# Antibody side chains at the surface of an alpha-beta barrel

The target was a stress responsive alpha-beta barrel from Rhodobacterales, possibly one domain of a larger protein. Its binding site spanned helices, strands and loops, mixing acidic side chains with small hydrophobic patches.

Target sequence: MILHCVFCNFSDEARAVEQHAVLSELRDFALSIRRCMSAEFGPNRDFEQKTQDYSYGFVLQFKDKDALDEYAKHPTHMALAARLVDLCVGGADSILVYDLEVED

Starting antibody Fv: VH: QVQLVQSGAEVKKPGASVKVSCKASGYTFTYYAIHWVRQAPGQGLEWMGYIYPALDLEKYAQNFQDRVTMTRDTSISTAYMELSRLRSDDTAVYYCARRDVGASKKLDSYWGQGTTVTVSS VL: DIVMSQSPSSLSASVGDRVTITCKSSQSVYHSRSGKNMFAWYQQKPGKSPKLLIYWGNKLQSGVPDRFSGSGSGTDFTLTISSLQPEDFATYYCQQFYRSWTFGQGTKLEIK

Folding the sequences together gives this model.
């Protein structure tokens, strides 16, 4: 299984309503996808104070790399990802992504 | 070792198109945006846009929006920039570049060797 | 788009001189949550790709001599070379990377 973990470094002018709108739409879309087995979204509480510039993240669970690739290519996801990236400082350069291979 | 290796020099006539390639090695190609920057002779650096290969996501600079197309082939870790309806003032060196991820820790920058495109009648 | 205005466009100096180059952005490039300016300085020599010198406005890139320094925040930034060496004669560019990239027009530093 693949955990697709994404962490956001939102710009100062990214208004909370715009962040909420794109994240809510992305969550709803991810949960509508049969091949996306789970979707967890939330604020970074940063309990150890090591990642303060990353305020929000999400973890999507896919069966394999092919499932992740099909999600990534979906036109709805591509449009939502573009909106999310536009809210981030550094754009696509600052999005932090982990793809963890985990046991089924 | 991160490397960006670009295709060779091109000579084109006005009205044609050019497609420059940028082959990446030494890292996971899909995780990093590839930016395109050009430099006309004796002029400054001009950002053209980027492609994020994982998402086939492009952002173009406003003055290139209607003439530039950025694509990629993830199977060979290669990004492409195509500029159409070429004019003589499109004569430039075209660079691909990658910015290291990890803006909270440190920042690195990697550049291709450049591709000279000459547009002449 | 964020416009970067660099000054001067050229200057002549001698080895051992102290020089300063300034850059002004049309909008702030400071990111409050990270506490960093999304701002960099590059050096470019003829026929070569640009080389990153300074990132986040004031952080020296690995392998860059400490005679180079960056200062400023928000909209106003300065590159200083404390004692010019022969290898420092080049063109210098500021860059913002807040969302997209924008470069200043460049400053050509020549031997007097």
């Amino acid at each position: 299984m693949i955990l697709h973990c994404v962490f956001c470094n939102f710009s100062d002018e990214a208004r909370a309503v715009e962040q909420h709108a794109v994240l809510s739409e992305l969550r709803d879309f991810a949960l509508s996808i049969r091949r996306c087995m789970s979707a967890e979204f939330g604020p970074n509480r940063d309990f150890e104070q090591k990642t303060q510039d990353y305020s929000y993240g999400f973890v999507l669970q896919f069966k394999d790399k092919d499932a992740l690739d099909e999600y990534a290519k979906h036109p709805t996801h591509m449009a939502l990802a573009a909106r999310l990236v536009d809210l981030c400082v550094g754009g696509a350069d600052s999005i932090l992504v982990y793809d963890l291979e985990v046991e089924d | 070792q991160v490397q960006l290796v670009q295709s060779g020099a091109e000579v084109k006539k006005p009205g044609a198109s050019v497609k420059v390639s940028c082959k990446a090695s030494g890292y996971t190609f899909t995780y990093y945006a590839i930016h395109w920057v050009r430099q006309a002779p004796g002029q400054g650096l001009e950002w053209m846009g980027y492609i994020y290969p994982a998402l086939d996501l492009e952002k173009y600079a406003q003055n290139f929006q209607d003439r530039v197309t950025m694509t990629r082939d993830t199977s060979i870790s290669t990004a492409y920039m195509e500029l159409s309806r070429l004019r003589s003032d499109d004569t430039a060196v075209y660079y691909c570049a990658r910015r290291d991820v990890g803006a909270s820790k440190k920042l690195d920058s990697y550049w291709g060797q450049g591709t000279t495109v000459t547009v002449s009648s | 788009d964020i416009v970067m205005s660099q000054s001067p466009s050229s200057l002549s100096a001698s080895v051992g001189d102290r020089v300063t180059i300034t850059c002004k952005s049309s909008q702030s490039v400071y990111h409050s949550r990270s506490g960093k300016n999304m701002f960099a300085w590059y050096q470019q020599k003829p026929g070569k790709s640009p080389k990153l010198l300074i990132y986040w406005g004031n952080k020296l890139q690995s392998g860059v001599p400490d005679r180079f320094s960056g200062s400023g925040s928000g909209t106003d930034f300065t590159l200083t070379i404390s004692s010019l060496q022969p290898e420092d004669f080049a063109t210098y560019y500021c860059q913002q990377f807040y969302r997209s990239w924008t470069f200043g027009q460049g400053t050509k530093l020549e031997i007097k």

All structures and binding outcomes here were computed predictions, not measurements. Binder residues carry HC (heavy chain) or LC (light chain), and unprefixed residues belong to the target. Numbering is sequential along each chain. Each variant was compared with its parent, the best design up to that point.

## 1. HC Y31K + HC K59N + HC R99H

Modeling suggested that, with these substitutions, the binder lost much of its affinity. In the parent, HC Tyr31 hydrogen-bonded to Asp99, HC Lys59 grazed Asp86, and HC Arg99 lay against Asp93. Removing positive charge near aspartates may have hurt, but the variant had no reliable pose to inspect.

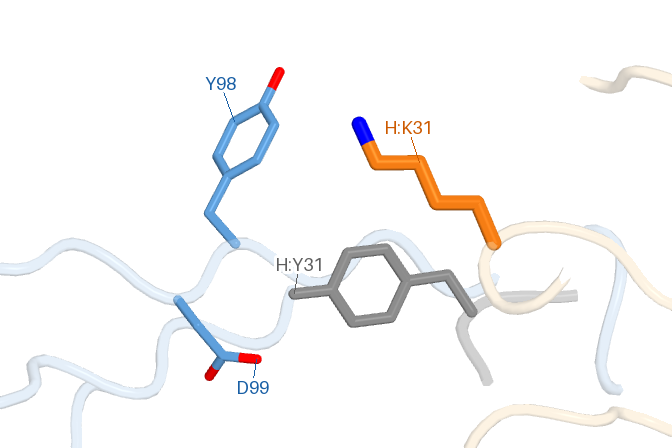
HC Y31K near target Tyr98 and Asp99, with the old side chain gray, the new one orange and target residues blue. Each close-up shows one of several predicted models, with close polar atoms joined by dashes; some don't hold up in repeat predictions, and the text doesn't count them.

## 2. HC K105G + LC S32L

Under this pair, predicted affinity went down. HC Lys105 had hydrogen-bonded to the Lys50 backbone, while LC Ser32 had bonded to Asp12 through both backbone and side chain. The new arrangement was uncertain, but neither glycine nor leucine can supply a side-chain hydrogen bond.

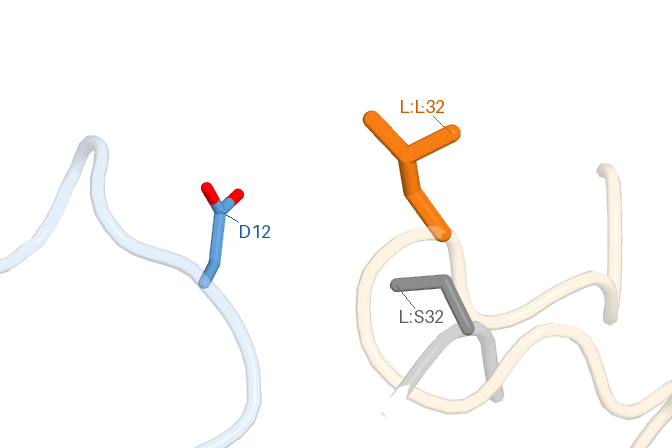
LC S32L beside target Asp12.

## 3. LC S32E + LC Y98F

These substitutions weakened predicted binding. LC Tyr98 had rested against Ser11, Glu13 and Val89, hydrogen-bonding to Glu13 and the backbones of Asp12 and Gly90. Phenylalanine lacks its hydroxyl, and LC Glu32 probably brought like charge toward Asp12. Without a dependable structure, either explanation remained possible.

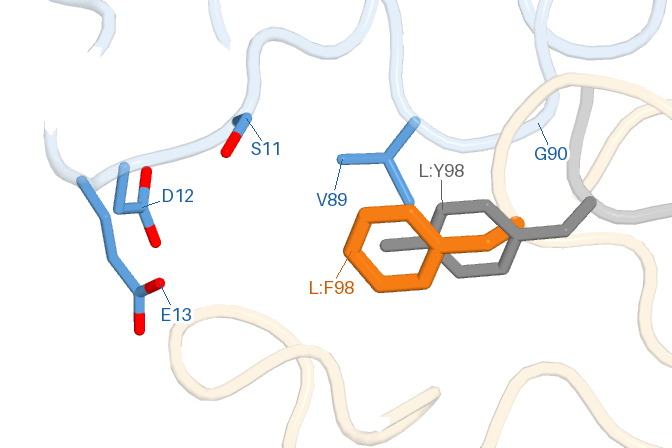
LC Y98F with target Ser11, Asp12, Glu13, Val89 and Gly90.

## 4. HC L55M + LC R33P + LC R99Y

Computed binding after these changes was worse than the parent's. HC Leu55 had touched Ala81, LC Arg33 had touched Ser55, and LC Arg99 had hydrogen-bonded to Ser11 and the Asp86 backbone. Tyrosine may have suited those partners poorly, or proline may have strained its loop; the variant could not be placed reliably.

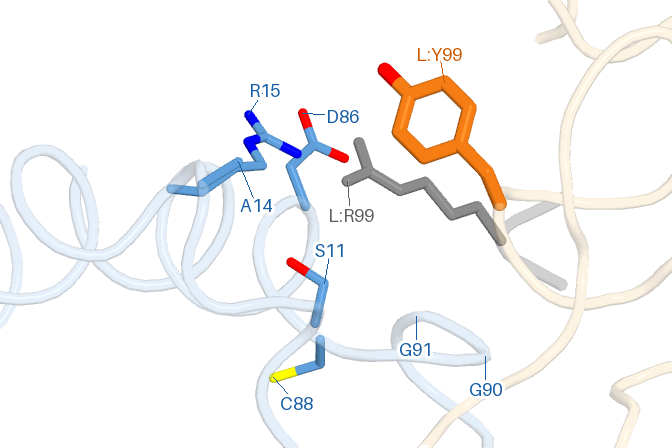
LC R99Y near target Ser11 and Asp86.

## 5. HC K59Y + HC S104R + LC R99G

Modeling suggested a large loss of affinity upon these substitutions. HC Ser104 had made no consistent contact and HC Lys59 only a marginal one, so losing the hydrogen-bonding side chain of LC Arg99 was a plausible cause. No trustworthy pose emerged to support that inference.

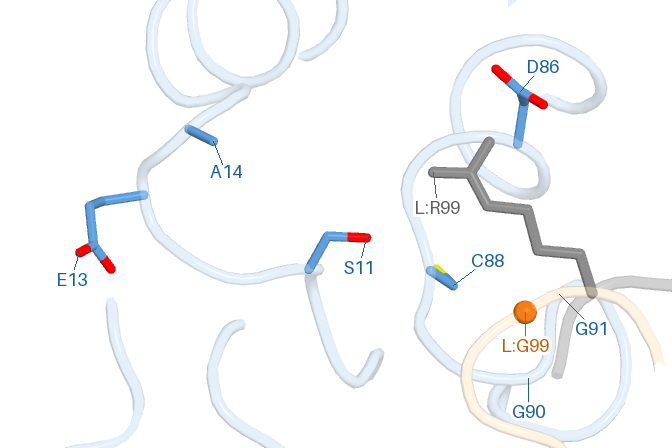
LC R99G near target Ser11, Glu13 and Asp86.

## 6. HC V101N + LC R33G

Under these substitutions, predicted affinity went up, and both were carried forward. HC Val101 had brushed Asp93, Ile95 and Leu96; asparagine did likewise and just reached Tyr54. LC Gly33 gave up the arginine's packing against Ser55 and only skimmed Asp12 and Gln52. Such faint contacts did not explain the gain.

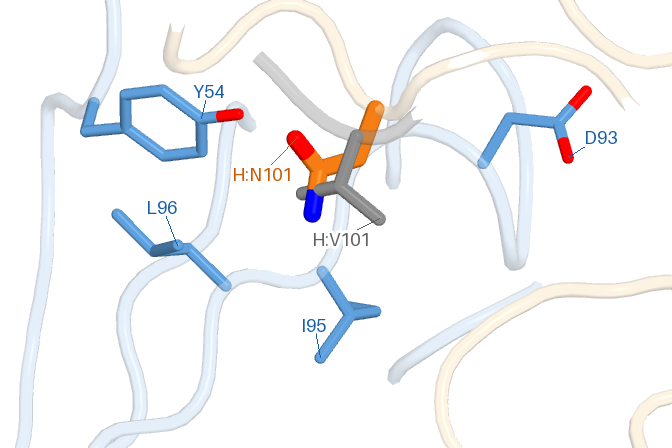
HC V101N among target Tyr54, Asp93, Ile95 and Leu96.

## 7. LC Y98E

LC Y98E weakened modeled binding. Glutamate kept the backbone bond to Gly90 and formed a hydrogen bond to Ser11, but lost the tyrosine's packing and its bonds to Asp12 and Glu13. Because this substitution stood alone, it suggested that this acidic loop preferred a hydroxyl-bearing ring to another carboxylate.

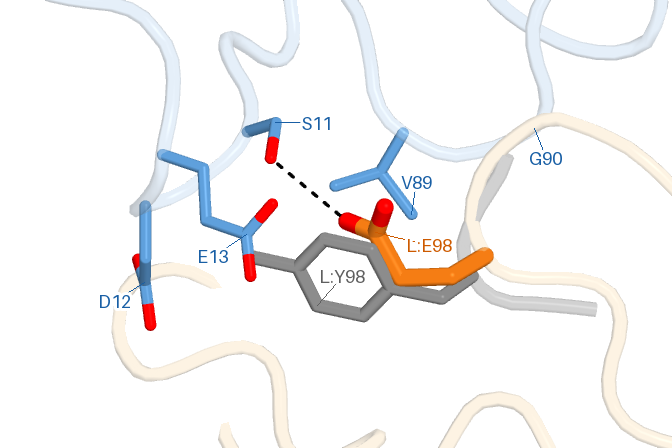
LC Y98E with target Ser11, Asp12, Glu13, Val89 and Gly90.

## 8. HC R99Y + LC S32D

Predicted binding after this pair was far worse than the parent's, and the pose was unresolved. HC Arg99 had lightly touched Asp93, and LC Ser32 had bonded to Asp12. Both changes made the binder more negative near a target carboxylate, a likely penalty.

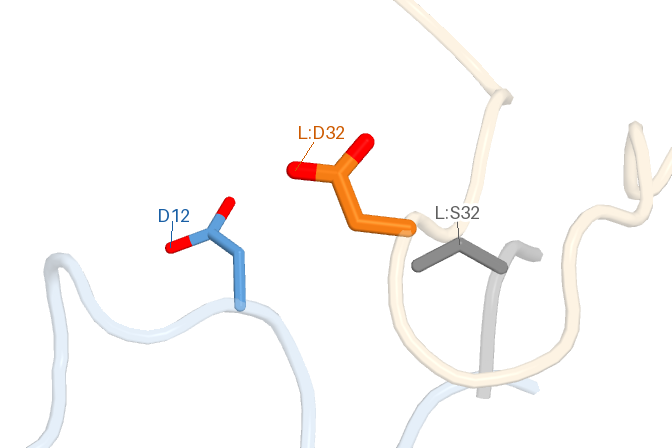
LC S32D beside target Asp12.

## 9. LC S32D + LC Y98Q

Modeling suggested that affinity fell sharply upon these substitutions. Both original residues had hydrogen-bonded to Asp12. Aspartate could repel it, and glutamine lacks the ring that had covered Val89, although no reliable structure showed either effect.

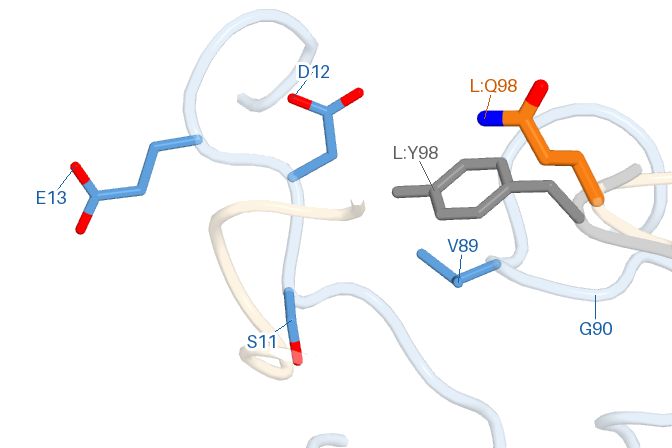
LC Y98Q with target Ser11, Asp12, Glu13, Val89 and Gly90.

## 10. HC A33Y + LC H31L

Under this pair, computed affinity dropped steeply. HC Ala33 had sat just within reach of Ala92 and Asp93, where tyrosine might crowd the interface. LC His31 had packed against Ser11 and Val89 and hydrogen-bonded to the Phe10 backbone, a bond leucine's side chain cannot make. The variant's placement was uncertain.

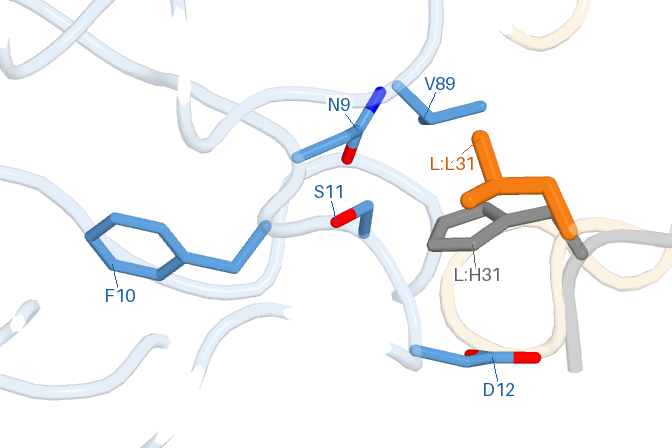
LC H31L, laid onto the parent's pose, near target Phe10, Ser11 and Val89.

## 11. LC Y98N + LC R99K

These neighboring substitutions weakened predicted binding and left no convincing pose. Asparagine was probably too small to reproduce the packing of LC Tyr98. Lysine preserved the charge of LC Arg99, though not necessarily its bonds to Ser11 and Asp86.

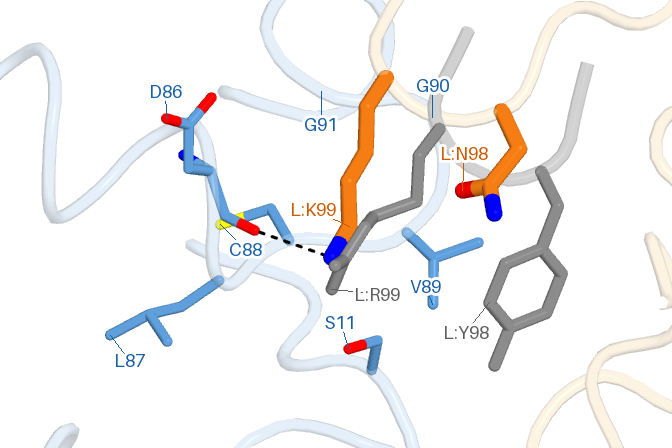
LC Y98N + LC R99K near target Ser11, Asp86, Val89 and Gly90.

## 12. HC N101R

Modeled binding after HC N101R was better than the parent's, and the substitution was kept. Where asparagine had only skimmed the surface, arginine packed against Leu96. Its long aliphatic stem may have supplied that contact, while its charge plausibly suited the acidic surroundings.

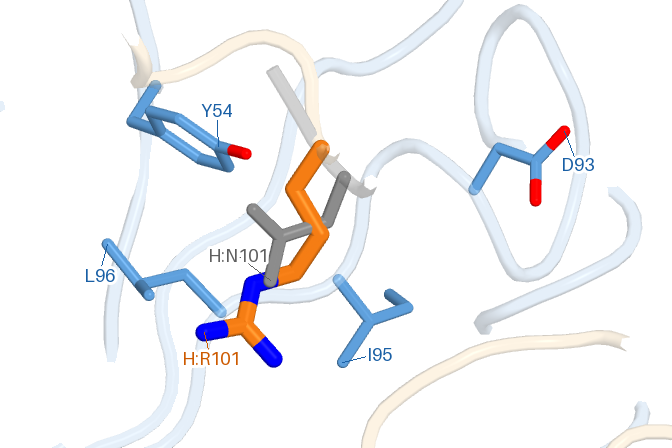
HC N101R among target Tyr54, Asp93, Ile95 and Leu96.

## 13. HC L57F + HC R101V

Modeling suggested that the binder lost affinity upon these changes. HC Phe57 met Ala82 and Val85 as leucine had, while HC Val101 contacted Ser94 in place of Leu96. Elsewhere, LC Arg99 gained a salt bridge and hydrogen bond with Asp86, but HC Tyr50 lost its bond to the Ala92 backbone. Given variant 12, removing HC Arg101 was a reasonable suspect.

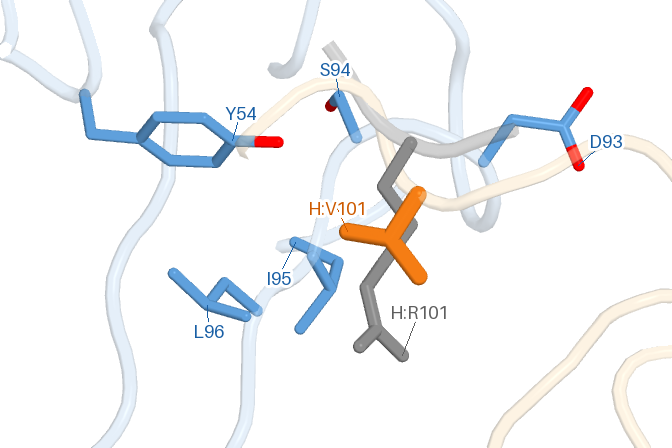
HC R101V near target Ser94 and Leu96.

## 14. HC D56N + HC G102L

Under this pair, predicted affinity rose, and the variant became the parent. HC Asp56 had lacked a stable contact, whereas asparagine touched Ala72 and hydrogen-bonded to its backbone. HC Leu102 exchanged glycine's backbone bond to Tyr54 for one to the Asp93 backbone, and nestled against Gly90, Asp93 and Ser94.

Nearby, HC Tyr52 engaged Ile95, while HC Leu55 left Ala81 and HC Tyr50 and HC Ala103 lost hydrogen bonds. An amide donor and added nonpolar surface could each have helped, but their effects were not separated.

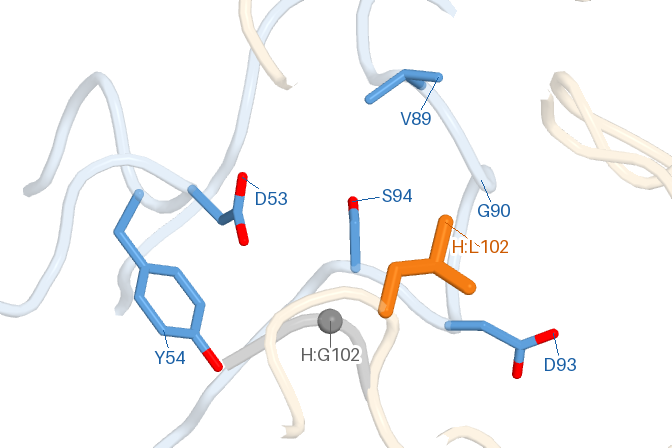
HC G102L with target Tyr54, Gly90, Asp93 and Ser94.

## 15. LC S34R + LC R99V

These substitutions greatly weakened computed binding. LC Arg34 replaced serine's glancing contacts with packing against Gln52 and a salt bridge to Asp53. However, LC Arg99 had by now formed a salt bridge to Glu13 and packed against Asp86, and valine sustained neither. LC His31 also lost its hold on Phe10 and Ser11, suggesting wider loosening along that target loop.

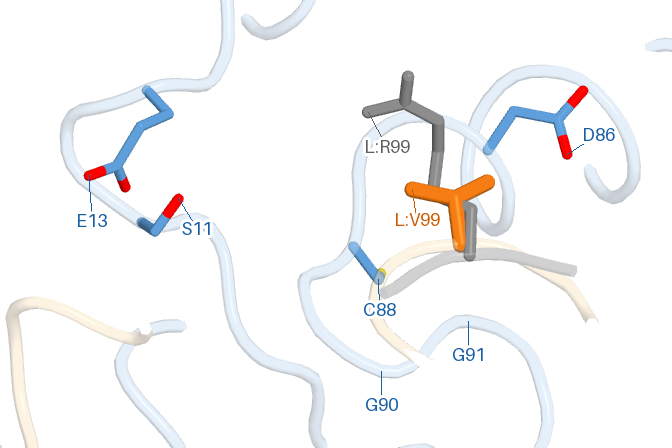
LC R99V near target Glu13 and Asp86.

## 16. HC Y52F + LC G33R + LC R99K

Predicted binding after these substitutions was better than the parent's, and all were kept. HC Phe52 still packed against Ala92 and Ile95, but lost tyrosine's Val97 contact and its bond to the Ile95 backbone. Where glycine had grazed Asp12, the restored LC Arg33 hydrogen-bonded to Gln52 and lay against Ser55. LC Lys99 preserved the Glu13 salt bridge and added a bond to the Asp86 backbone, while HC Tyr50 regained its bond to Ala92. No single substitution could be credited.

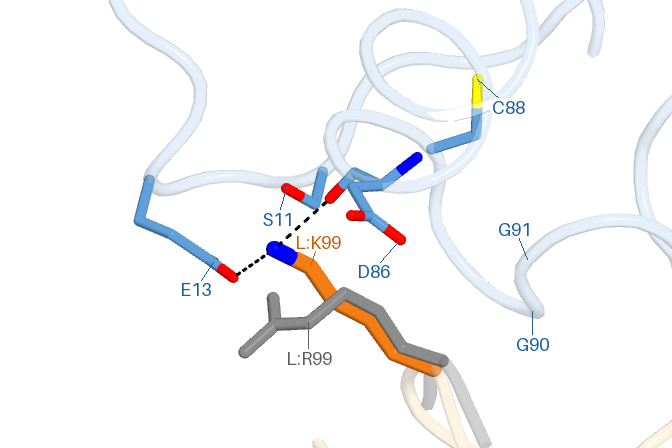
LC R99K near target Ser11, Glu13 and Asp86.

## What the predictions favored

Variant 16 was the best overall, with predicted binding far better than that of the starting design.

Final sequence: VH: QVQLVQSGAEVKKPGASVKVSCKASGYTFTYYAIHWVRQAPGQGLEWMGYIFPALNLEKYAQNFQDRVTMTRDTSISTAYMELSRLRSDDTAVYYCARRDRLASKKLDSYWGQGTTVTVSS VL: DIVMSQSPSSLSASVGDRVTITCKSSQSVYHSRSGKNMFAWYQQKPGKSPKLLIYWGNKLQSGVPDRFSGSGSGTDFTLTISSLQPEDFATYYCQQFYKSWTFGQGTKLEIK

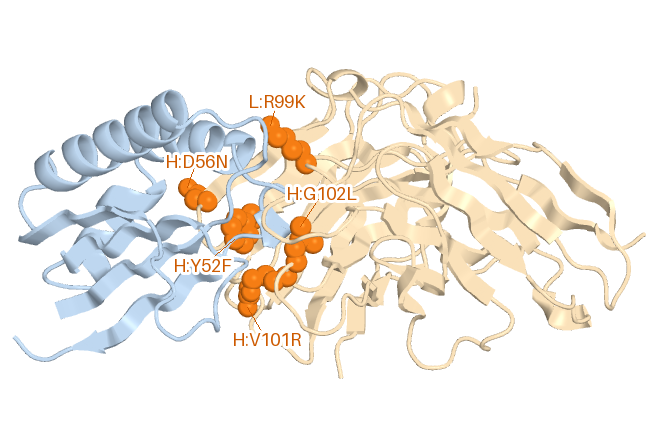
The final complex, with the target pale blue, the binder pale orange and side chains that differ from the start as orange spheres.

Along the target's Phe10 to Glu13 loop, the predictions favored hydrogen-bonding partners: LC His31, a small LC Ser32 and an aromatic LC Tyr98. They also favored lysine or arginine at LC position 99, reaching Glu13 and Asp86.

Across Ala92 to Leu96, they favored packing from aromatic rings at HC positions 50 and 52, from HC Arg101 and from HC Leu102, with HC His35 and HC Arg99 meeting Asp93. HC Tyr31 and HC Asn56 supplied further hydrogen bonds, and HC Leu57 covered a helical patch. Only the preferences at LC 98 and HC 101 were tested singly.

The predictions argued against acidic residues facing Asp12 and Glu13, against losing the LC Tyr98 ring or hydroxyl, and against uncharged replacements at position 99 of either binder chain.